Scientist: The target is a plasmid stabilization protein from Bacteria, and the binder is a 90-residue minibinder.
Target sequence: MLSLDLTKDACKFWRSLDSKQYKQISNKILSLLEDPAPSDLKALQGNDQNFFRVDVGEFRIIYRIEASTLKLALIGRRNDDTVYKQFKRKY
Starting binder sequence: NFVMGHLLINQLRERFELSKKGFDDEEYKKRGEKLEKALDAAKKYYDERKDKKEVSEEEEQEFYKLLYEALKALLDFDARVDELIAKANQ

Predicted complex (target, then binder):
């Protein structure tokens, strides 16, 4: 089971969700801490920092694993190009 | 990092307060007490170390474990609340 570390942006997006969406994202985060390489993970192309993505409903979680820590970089809507633009600016 | 974990504690506590319904149910009360203790433990751990220039890797890992336990306890509490609401609507 991994430890959770998250960015300020990920925390803000998570906090902004309604009750149903908050539970949905929270359950997915918990499952990733228990199994960080689920069958639906995808590696992000063109990135040399080994980031992964998973989708949960209409949302996407971008994270990486460093030692025993899941580093949750971003949470966003999966069909919103601004999430990928924000990610690319930082990483 | 350690500061972001403090923000998560605050966020989890906000969600706990929003989820409280005042049910007279033994499992509801048990899960609510467990969640409150988990949040209090995480906050105490943070408060005791918040003024340090650096925390050790071991201290960060322990804090993240406390946050995991609080998150799990919140989801367990919310699940019981949902069960009781569904039962009341039958």
């Amino acid at each position: 089971m991994l430890s959770l570390d998250l960015t300020k942006d990920a925390c803000k997006f998570w906090r902004s969700l309604d009750s149903k969406q908050y539970k949905q994202i929270s359950n997915k985060i918990l499952s990733l801490l228990e199994d960080p390489a689920p069958s639906d993970l995808k590696a992000l192309q063109g990135n040399d920092q080994n980031f992964f993505r998973v989708d949960v409903g209409e949302f996407r979680i971008i994270y990486r694993i460093e030692a025993s820590t899941l580093k949750l970089a971003l949470i966003g809507r999966r069909n919103d190009d601004t999430v990928y633009k924000q990610f690319k600016r930082k990483y | 990092n350690f500061v972001m974990g403090h923000l998560l504690i605050n966020q989890l506590r906000e969600r706990f307060e929003l989820s409280k319904k005042g049910f007279d149910d033994e499992e509801y009360k048990k899960r609510g007490e467990k969640l409150e203790k988990a949040l209090d433990a995480a906050k105490k751990y943070y408060d005791e170390r918040k003024d340090k220039k650096e925390v050790s890797e071991e201290e960060e890992q322990e804090f993240y474990k406390l946050l995991y336990e609080a998150l799990k306890a919140l989801l367990d509490f919310d699940a019981r609340v949902d069960e009781l609401i569904a039962k009341a609507n039958q």
All the structures and binding outcomes we discuss are computer predictions, and none has been measured. The first edit is Q11H, in the binder's first helix. What does Gln11 do before the change?

Colleague: Gln11 lies against the target's Arg15 and Tyr22 and hydrogen-bonds to that tyrosine. The calculation disfavors the edit, so the start remains the best design so far. His11 still touches both target residues, but its hydrogen bond is gone, and so is the salt bridge from the binder's Glu14 to the target's Arg15. Losing those two polar links probably costs more than the ring's contact returns.

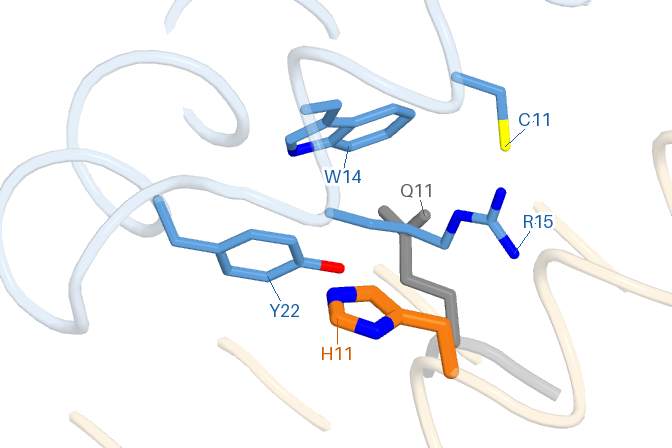
Q11H, with the old side chain in gray, the new one in orange and the target's Cys11, Trp14, Arg15 and Tyr22 in blue. Throughout, dashed lines are the polar contacts of just the one model drawn; a bond that most other predictions lack is treated as absent in the text.

Scientist: Next is A79D, near the end of the binder's third helix. Does Ala79 touch anything?

Colleague: It has no steady contact with the target. The variant is predicted to bind better, and A79D is carried forward. Asp79 forms a salt bridge with the target's Lys23. The likely reason is simple charge pairing, at a position where alanine offers nothing.

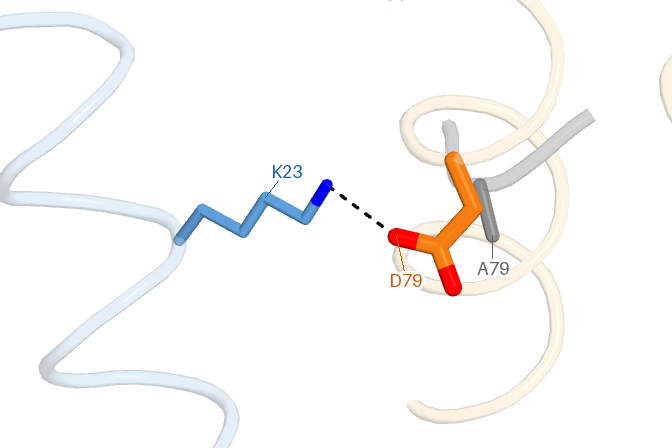
A79D beside the target's Lys23.

Scientist: The next variant joins two edits, R15L/Q61R, one in the first helix and one in the third. What is being replaced?

Colleague: The binder's Arg15 hydrogen-bonds to the backbone of the target's Arg15 and Leu17 and lies against Tyr22. Gln61 hydrogen-bonds to the target's Ser68. Predicted affinity is far lower, and the best design so far stands. The model no longer settles on a reliable pose, so there are no new contacts to read. Leucine cannot make arginine's hydrogen bonds, which may contribute, but the two edits are not separated here.

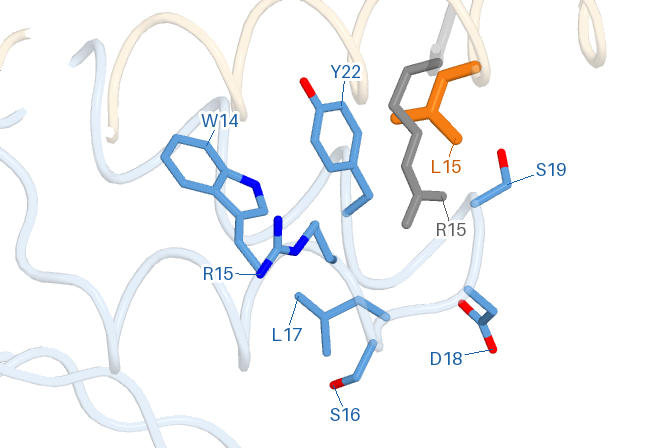
R15L, with the target's Trp14, Arg15, Ser16, Leu17, Asp18, Ser19 and Tyr22.

Scientist: Now Y64M, in the third helix. What does Tyr64 contribute?

Colleague: It rests on the target's Ser3 and Leu4. The calculation sees essentially no change, so the edit is not kept. Met64 only grazes the same two residues. This contact, at the edge of the third helix's footprint, seems to carry little weight.

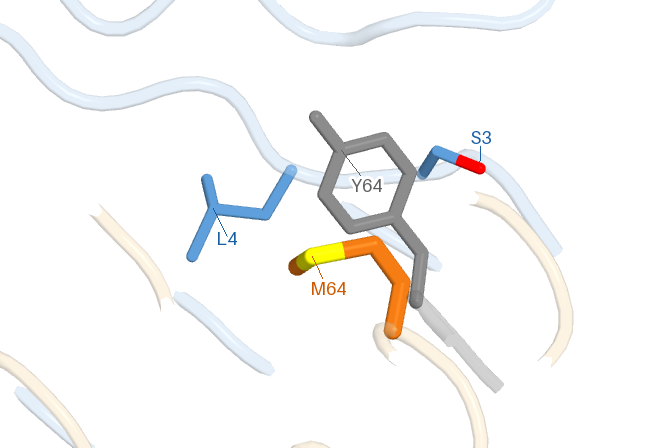
Y64M next to the target's Ser3 and Leu4.

Scientist: One turn along the same helix comes Y68K. What would lysine replace?

Colleague: Tyr68 covers the target's Met1, Leu30 and Glu34, and also hydrogen-bonds to Glu34. The variant is predicted to bind worse and is set aside. Lys68 keeps only the contact with Met1. Lysine's charge could in principle suit Glu34, but no such pairing appears, and the aromatic surface over Leu30 is lost.

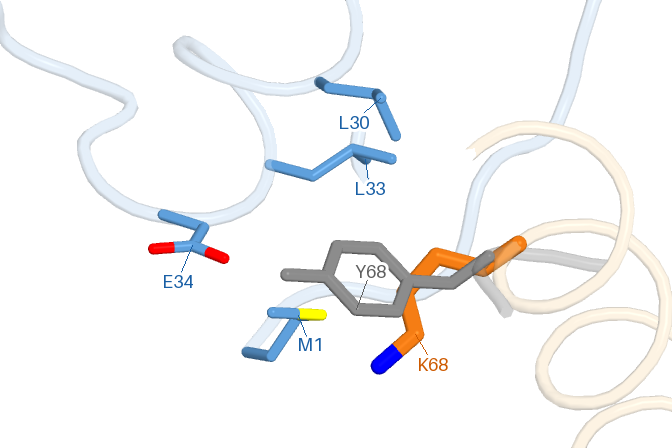
Y68K, with the target's Met1, Leu30, Leu33 and Glu34.

Scientist: Then D78P, also in the third helix. How engaged is Asp78?

Colleague: Hardly at all; it just brushes the target's Lys23. The outcome is a predicted loss, and Asp78 stays. Pro78 brushes Lys23 in the same way, so the difference lies in the neighbors. Leu75 lets go of the target's Ser26 and Leu30, and Asp82 loses its salt bridge with Lys23, while Leu12 and Leu74 gain contact with Tyr22. Proline fits poorly inside a helix, which may be why nearby residues shift.

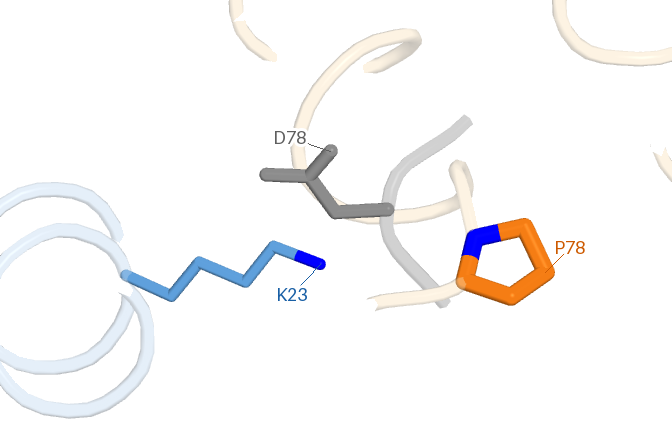
D78P near the target's Lys23.

Scientist: What about N1A, at the binder's very first residue?

Colleague: Asn1 sits in a loop, and its backbone hydrogen-bonds to the target's Asp5. Predicted affinity is about the same, and the edit is not adopted. Ala1 has only a glancing contact with Asp5. That end of the chain appears to matter little to the prediction.

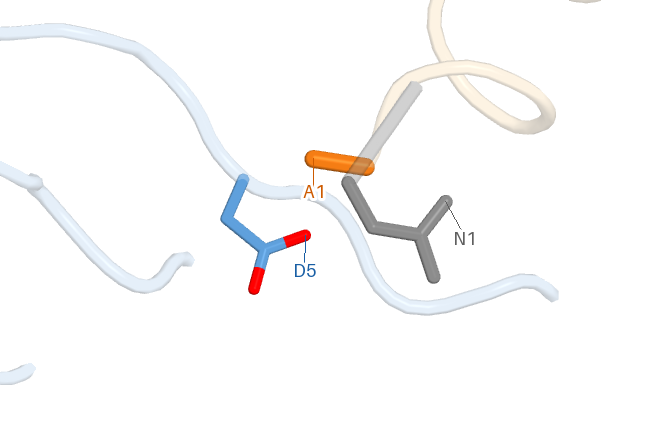
N1A beside the target's Asp5.

Scientist: The next variant is another pair, L74Y/D78S, both in the third helix. Where do those residues stand?

Colleague: Both are marginal: Leu74 skims the target's Tyr22, and Asp78 skims Lys23. The pair is favored by the calculation, and both edits are carried forward. Tyr74 now lies firmly against Tyr22, and Ser78 against Lys23. A larger aromatic side chain facing another aromatic is a plausible source of the gain, though nothing here tells us how the two edits share it.

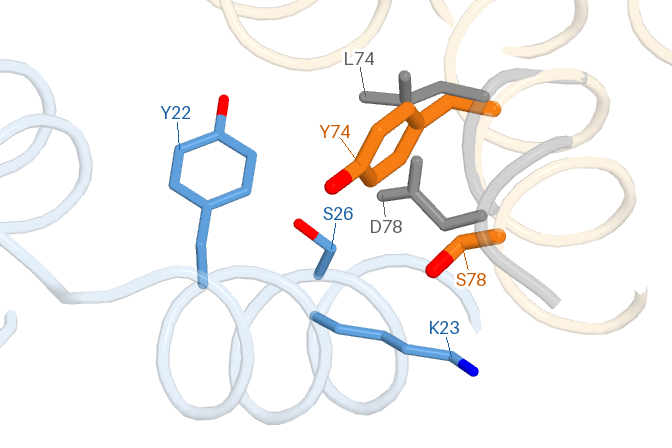
L74Y/D78S, with the target's Tyr22, Lys23 and Ser26.

Scientist: L71G comes next, in the middle of the third helix. What does Leu71 hold?

Colleague: It sits on the target's Leu30. The variant is predicted to bind worse, so Leu71 remains. Gly71 scarcely reaches Leu30. With no side chain, glycine probably leaves a gap on a greasy patch.

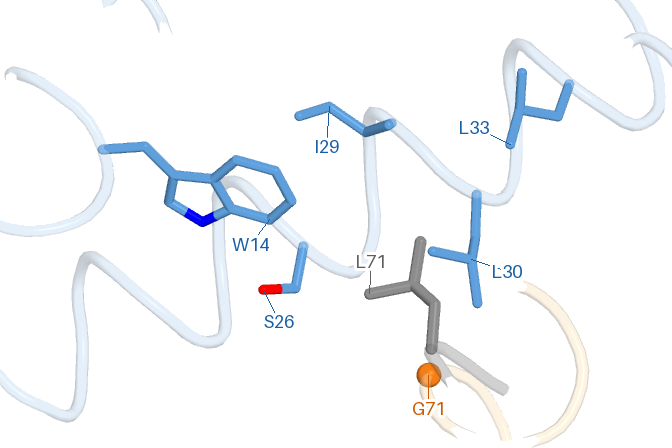
L71G, with the target's Trp14, Ser26, Ile29, Leu30 and Leu33.

Scientist: Back in the first helix, the next pair is Q11E/L12H. What do these residues do in the current best?

Colleague: Gln11 hydrogen-bonds to the backbone of the target's Cys11 and to Tyr22, and touches Arg15. Leu12 rests on Tyr22. The calculation disfavors the pair, and neither edit is kept. Glu11 does gain a salt bridge with the target's Arg15, and His12 a hydrogen bond to Tyr22. But the binder's Glu14 gives up its own salt bridge with Arg15, so the charge pairing may merely have changed hands.

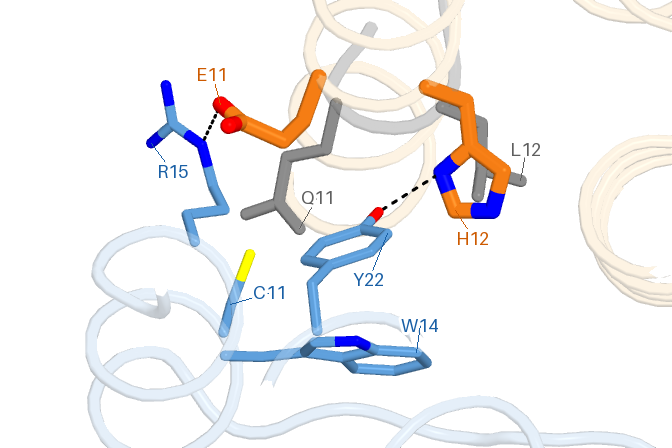
Q11E/L12H, with the target's Cys11, Trp14, Arg15 and Tyr22.

Scientist: L75Q puts a polar side chain in the third helix. What is Leu75 touching?

Colleague: The target's Ser26, Asn27 and Leu30. The result is a predicted loss, and leucine stays. Gln75 hydrogen-bonds to Ser26 and to the backbone of Asn27, and reaches Lys23, yet it no longer covers Leu30. The new hydrogen bonds seemingly don't repay the lost greasy contact.

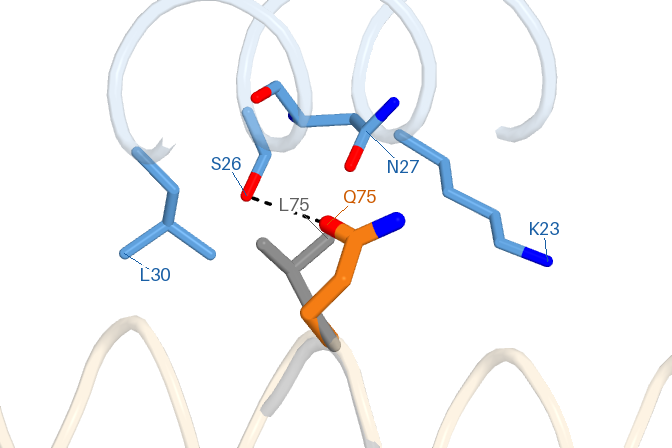
L75Q, with the target's Lys23, Ser26, Asn27 and Leu30.

Scientist: The same position changes again in L75M/D82Y. What does Asp82 add?

Colleague: A salt bridge with the target's Lys23, alongside the contacts of Leu75 just described. Predicted affinity drops sharply, and the best design so far is unchanged. The model finds no dependable pose. Tyrosine has no negative charge to offer Lys23, which may matter, but the variant cannot say which edit does the harm.

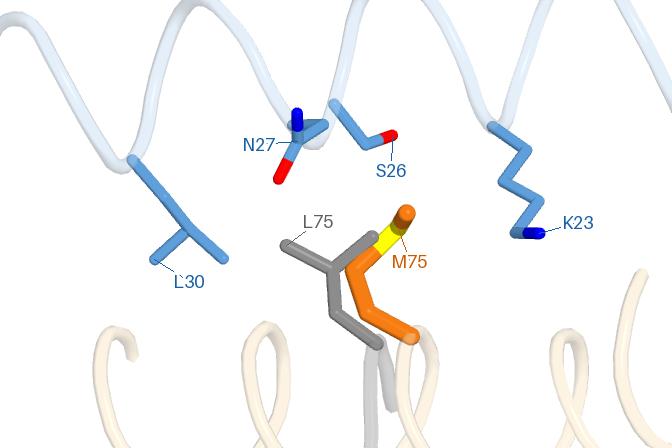
L75M, with the target's Lys23, Ser26, Asn27 and Leu30.

Scientist: If glycine is one extreme at position 71, L71F is the other. How does phenylalanine do?

Colleague: Leu71 starts from its contact with the target's Leu30. The larger ring is predicted to bind worse, and it is not taken up. Phe71 actually touches more: Trp14, Ser26 and Leu30. Meanwhile Gln11 loses its hydrogen bond to the backbone of Cys11, and Leu12 and Lys72 lose their contacts with Tyr22 and Leu30. The extra bulk may be disturbing its neighbors.

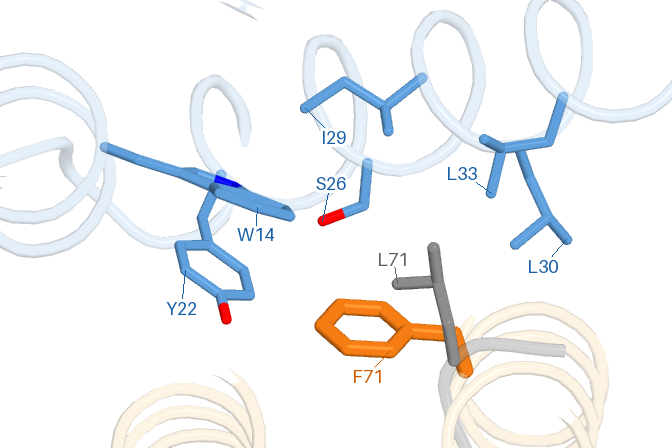
L71F, with the target's Trp14, Tyr22, Ser26, Ile29, Leu30 and Leu33.

Scientist: Next, M4Y/R15S, both in the first helix. What is at stake?

Colleague: Met4 lies on the target's Leu6 and Lys8, while the binder's Arg15 holds the backbone of Arg15 and Leu17 and covers Tyr22. The variant is predicted to bind far worse, and both residues stay. Tyr4 keeps its contacts and adds Thr7, but Ser15 merely grazes Tyr22. Serine is probably too short to replace arginine, though the edits were tried only together.

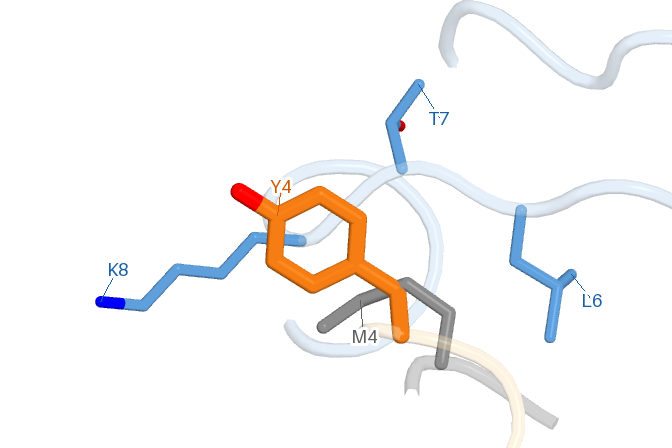
M4Y, with the target's Leu6, Thr7 and Lys8.

Scientist: L8H swaps a greasy residue for a polar ring in the first helix. What does Leu8 touch?

Colleague: The target's Leu6 and Trp14. The calculation gives a near tie, so the edit is not carried forward. His8 stays on Trp14 and gains contact with Tyr22, including a hydrogen bond, while Gln11 loses its hydrogen bonds to Tyr22 and to the backbone of Cys11. Gains and losses seem to cancel.

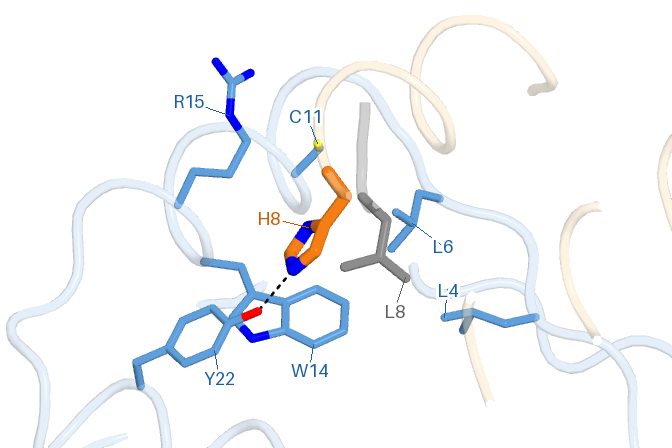
L8H, with the target's Leu4, Leu6, Cys11, Trp14, Arg15 and Tyr22.

Scientist: And L8R/E14L, at position 8 again?

Colleague: Leu8 has the contacts just named, and Glu14 forms a salt bridge with the target's Arg15. This pair is strongly disfavored and is dropped. No trustworthy pose emerges. The edits add a positive charge and remove a negative one close to the target's Arg15, a plausible clash of charge, but the two effects are not separated.

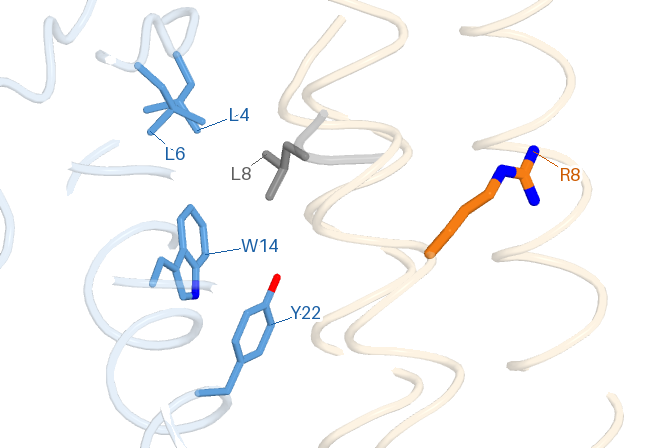
L8R laid onto the earlier design's pose, with the target's Leu4, Leu6, Trp14 and Tyr22.

Scientist: R15Y changes the binder's Arg15 alone. Can tyrosine stand in?

Colleague: Arginine's contacts are those on the backbone of the target's Arg15 and Leu17, plus Tyr22. The variant is predicted to bind far worse, so arginine stays. Tyr15 still hydrogen-bonds to the backbone of Leu17 and touches Ser19 and Tyr22, but the link to Arg15's backbone is gone. Arginine's polar reach looks hard to replace.

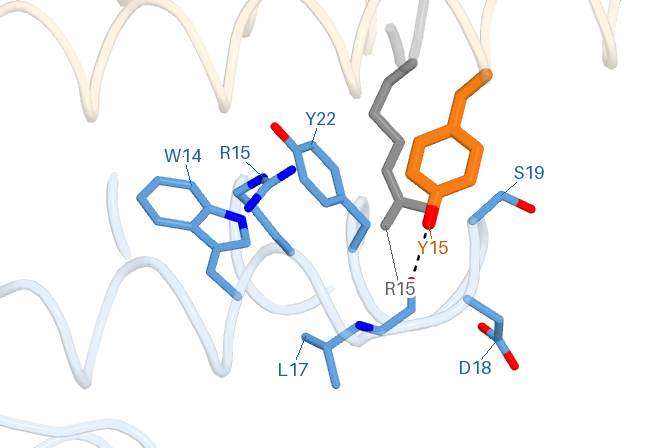
R15Y, with the target's Trp14, Arg15, Leu17, Asp18, Ser19 and Tyr22.

Scientist: L67F is in the third helix. Does Leu67 reach the target?

Colleague: Not steadily. The edit brings a predicted gain and is carried forward. Phe67 now lies against Trp14, an aromatic meeting that probably helps. Neighbors shift too, but the same shifts accompany R15Y, so they don't explain the improvement.

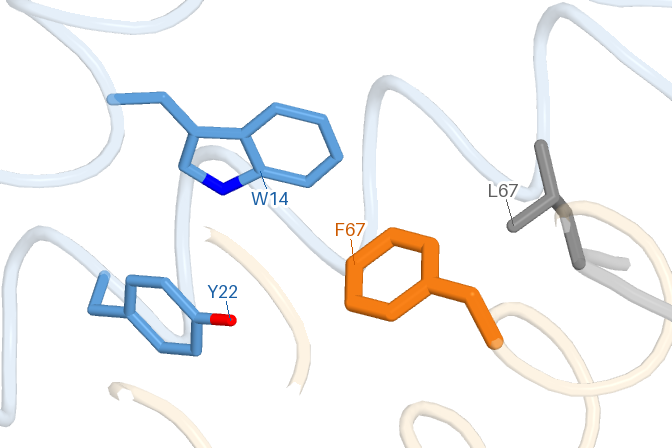
L67F, with the target's Trp14 and Tyr22.

Scientist: And E69I, two residues along?

Colleague: Glu69 has no steady contact with the target. The prediction barely moves, and the edit is not kept. Ile69 finds no contact either, which fits a side chain away from the interface.

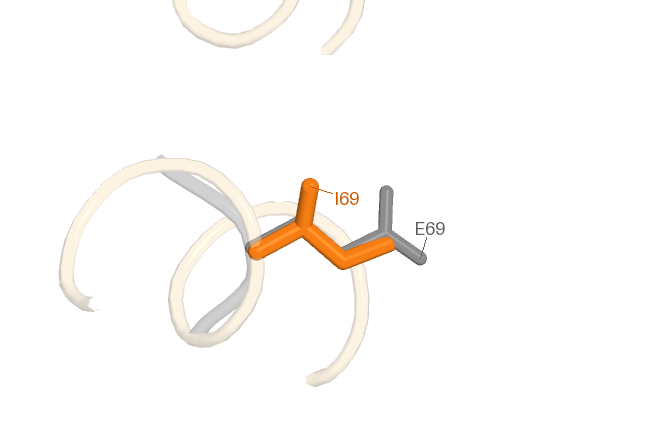
E69I, where no target residue is close enough to be drawn.

Scientist: Which design comes out on top?

Colleague: The L67F variant, which also carries A79D and L74Y/D78S. It is predicted to bind far better than the start.
Final binder sequence: NFVMGHLLINQLRERFELSKKGFDDEEYKKRGEKLEKALDAAKKYYDERKDKKEVSEEEEQEFYKLFYEALKAYLDFSDRVDELIAKANQ

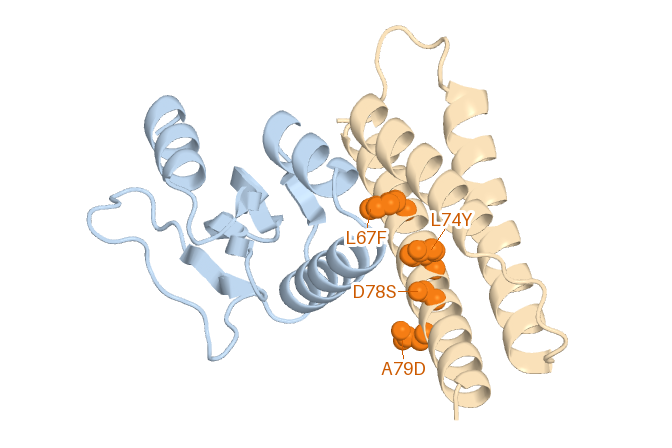
The whole final complex, with the target in pale blue, the binder in pale orange and the side chains that differ from the start as orange spheres.

Scientist: So what does this target want from a binder?

Colleague: The predictions favor two helices with distinct jobs. In the first, Arg15 should stay: all three replacements fare far worse, and R15Y shows it alone. Gln11 also looks worth keeping, since histidine loses ground by itself and glutamate does so alongside L12H. Position 8 tolerates leucine or histidine; arginine fails there, but only together with E14L.

In the third helix, the greasy and aromatic side chains do the work. Phe67 suits Trp14, and Tyr68 outdoes lysine. Leucine fits position 71 better than either glycine or phenylalanine, and position 75 better than glutamine. Tyr74 looks useful against Tyr22, with its credit shared with Ser78. Around the target's Lys23, acids are favored: Asp79 clearly, Asp82 less certainly.

What to avoid is polar swaps over Leu30, proline at position 78, and judging an edit by its new contacts alone, as L71F and L75Q both warn. Positions 1, 64 and 69 seem to leave more freedom, at least for the single edits tried.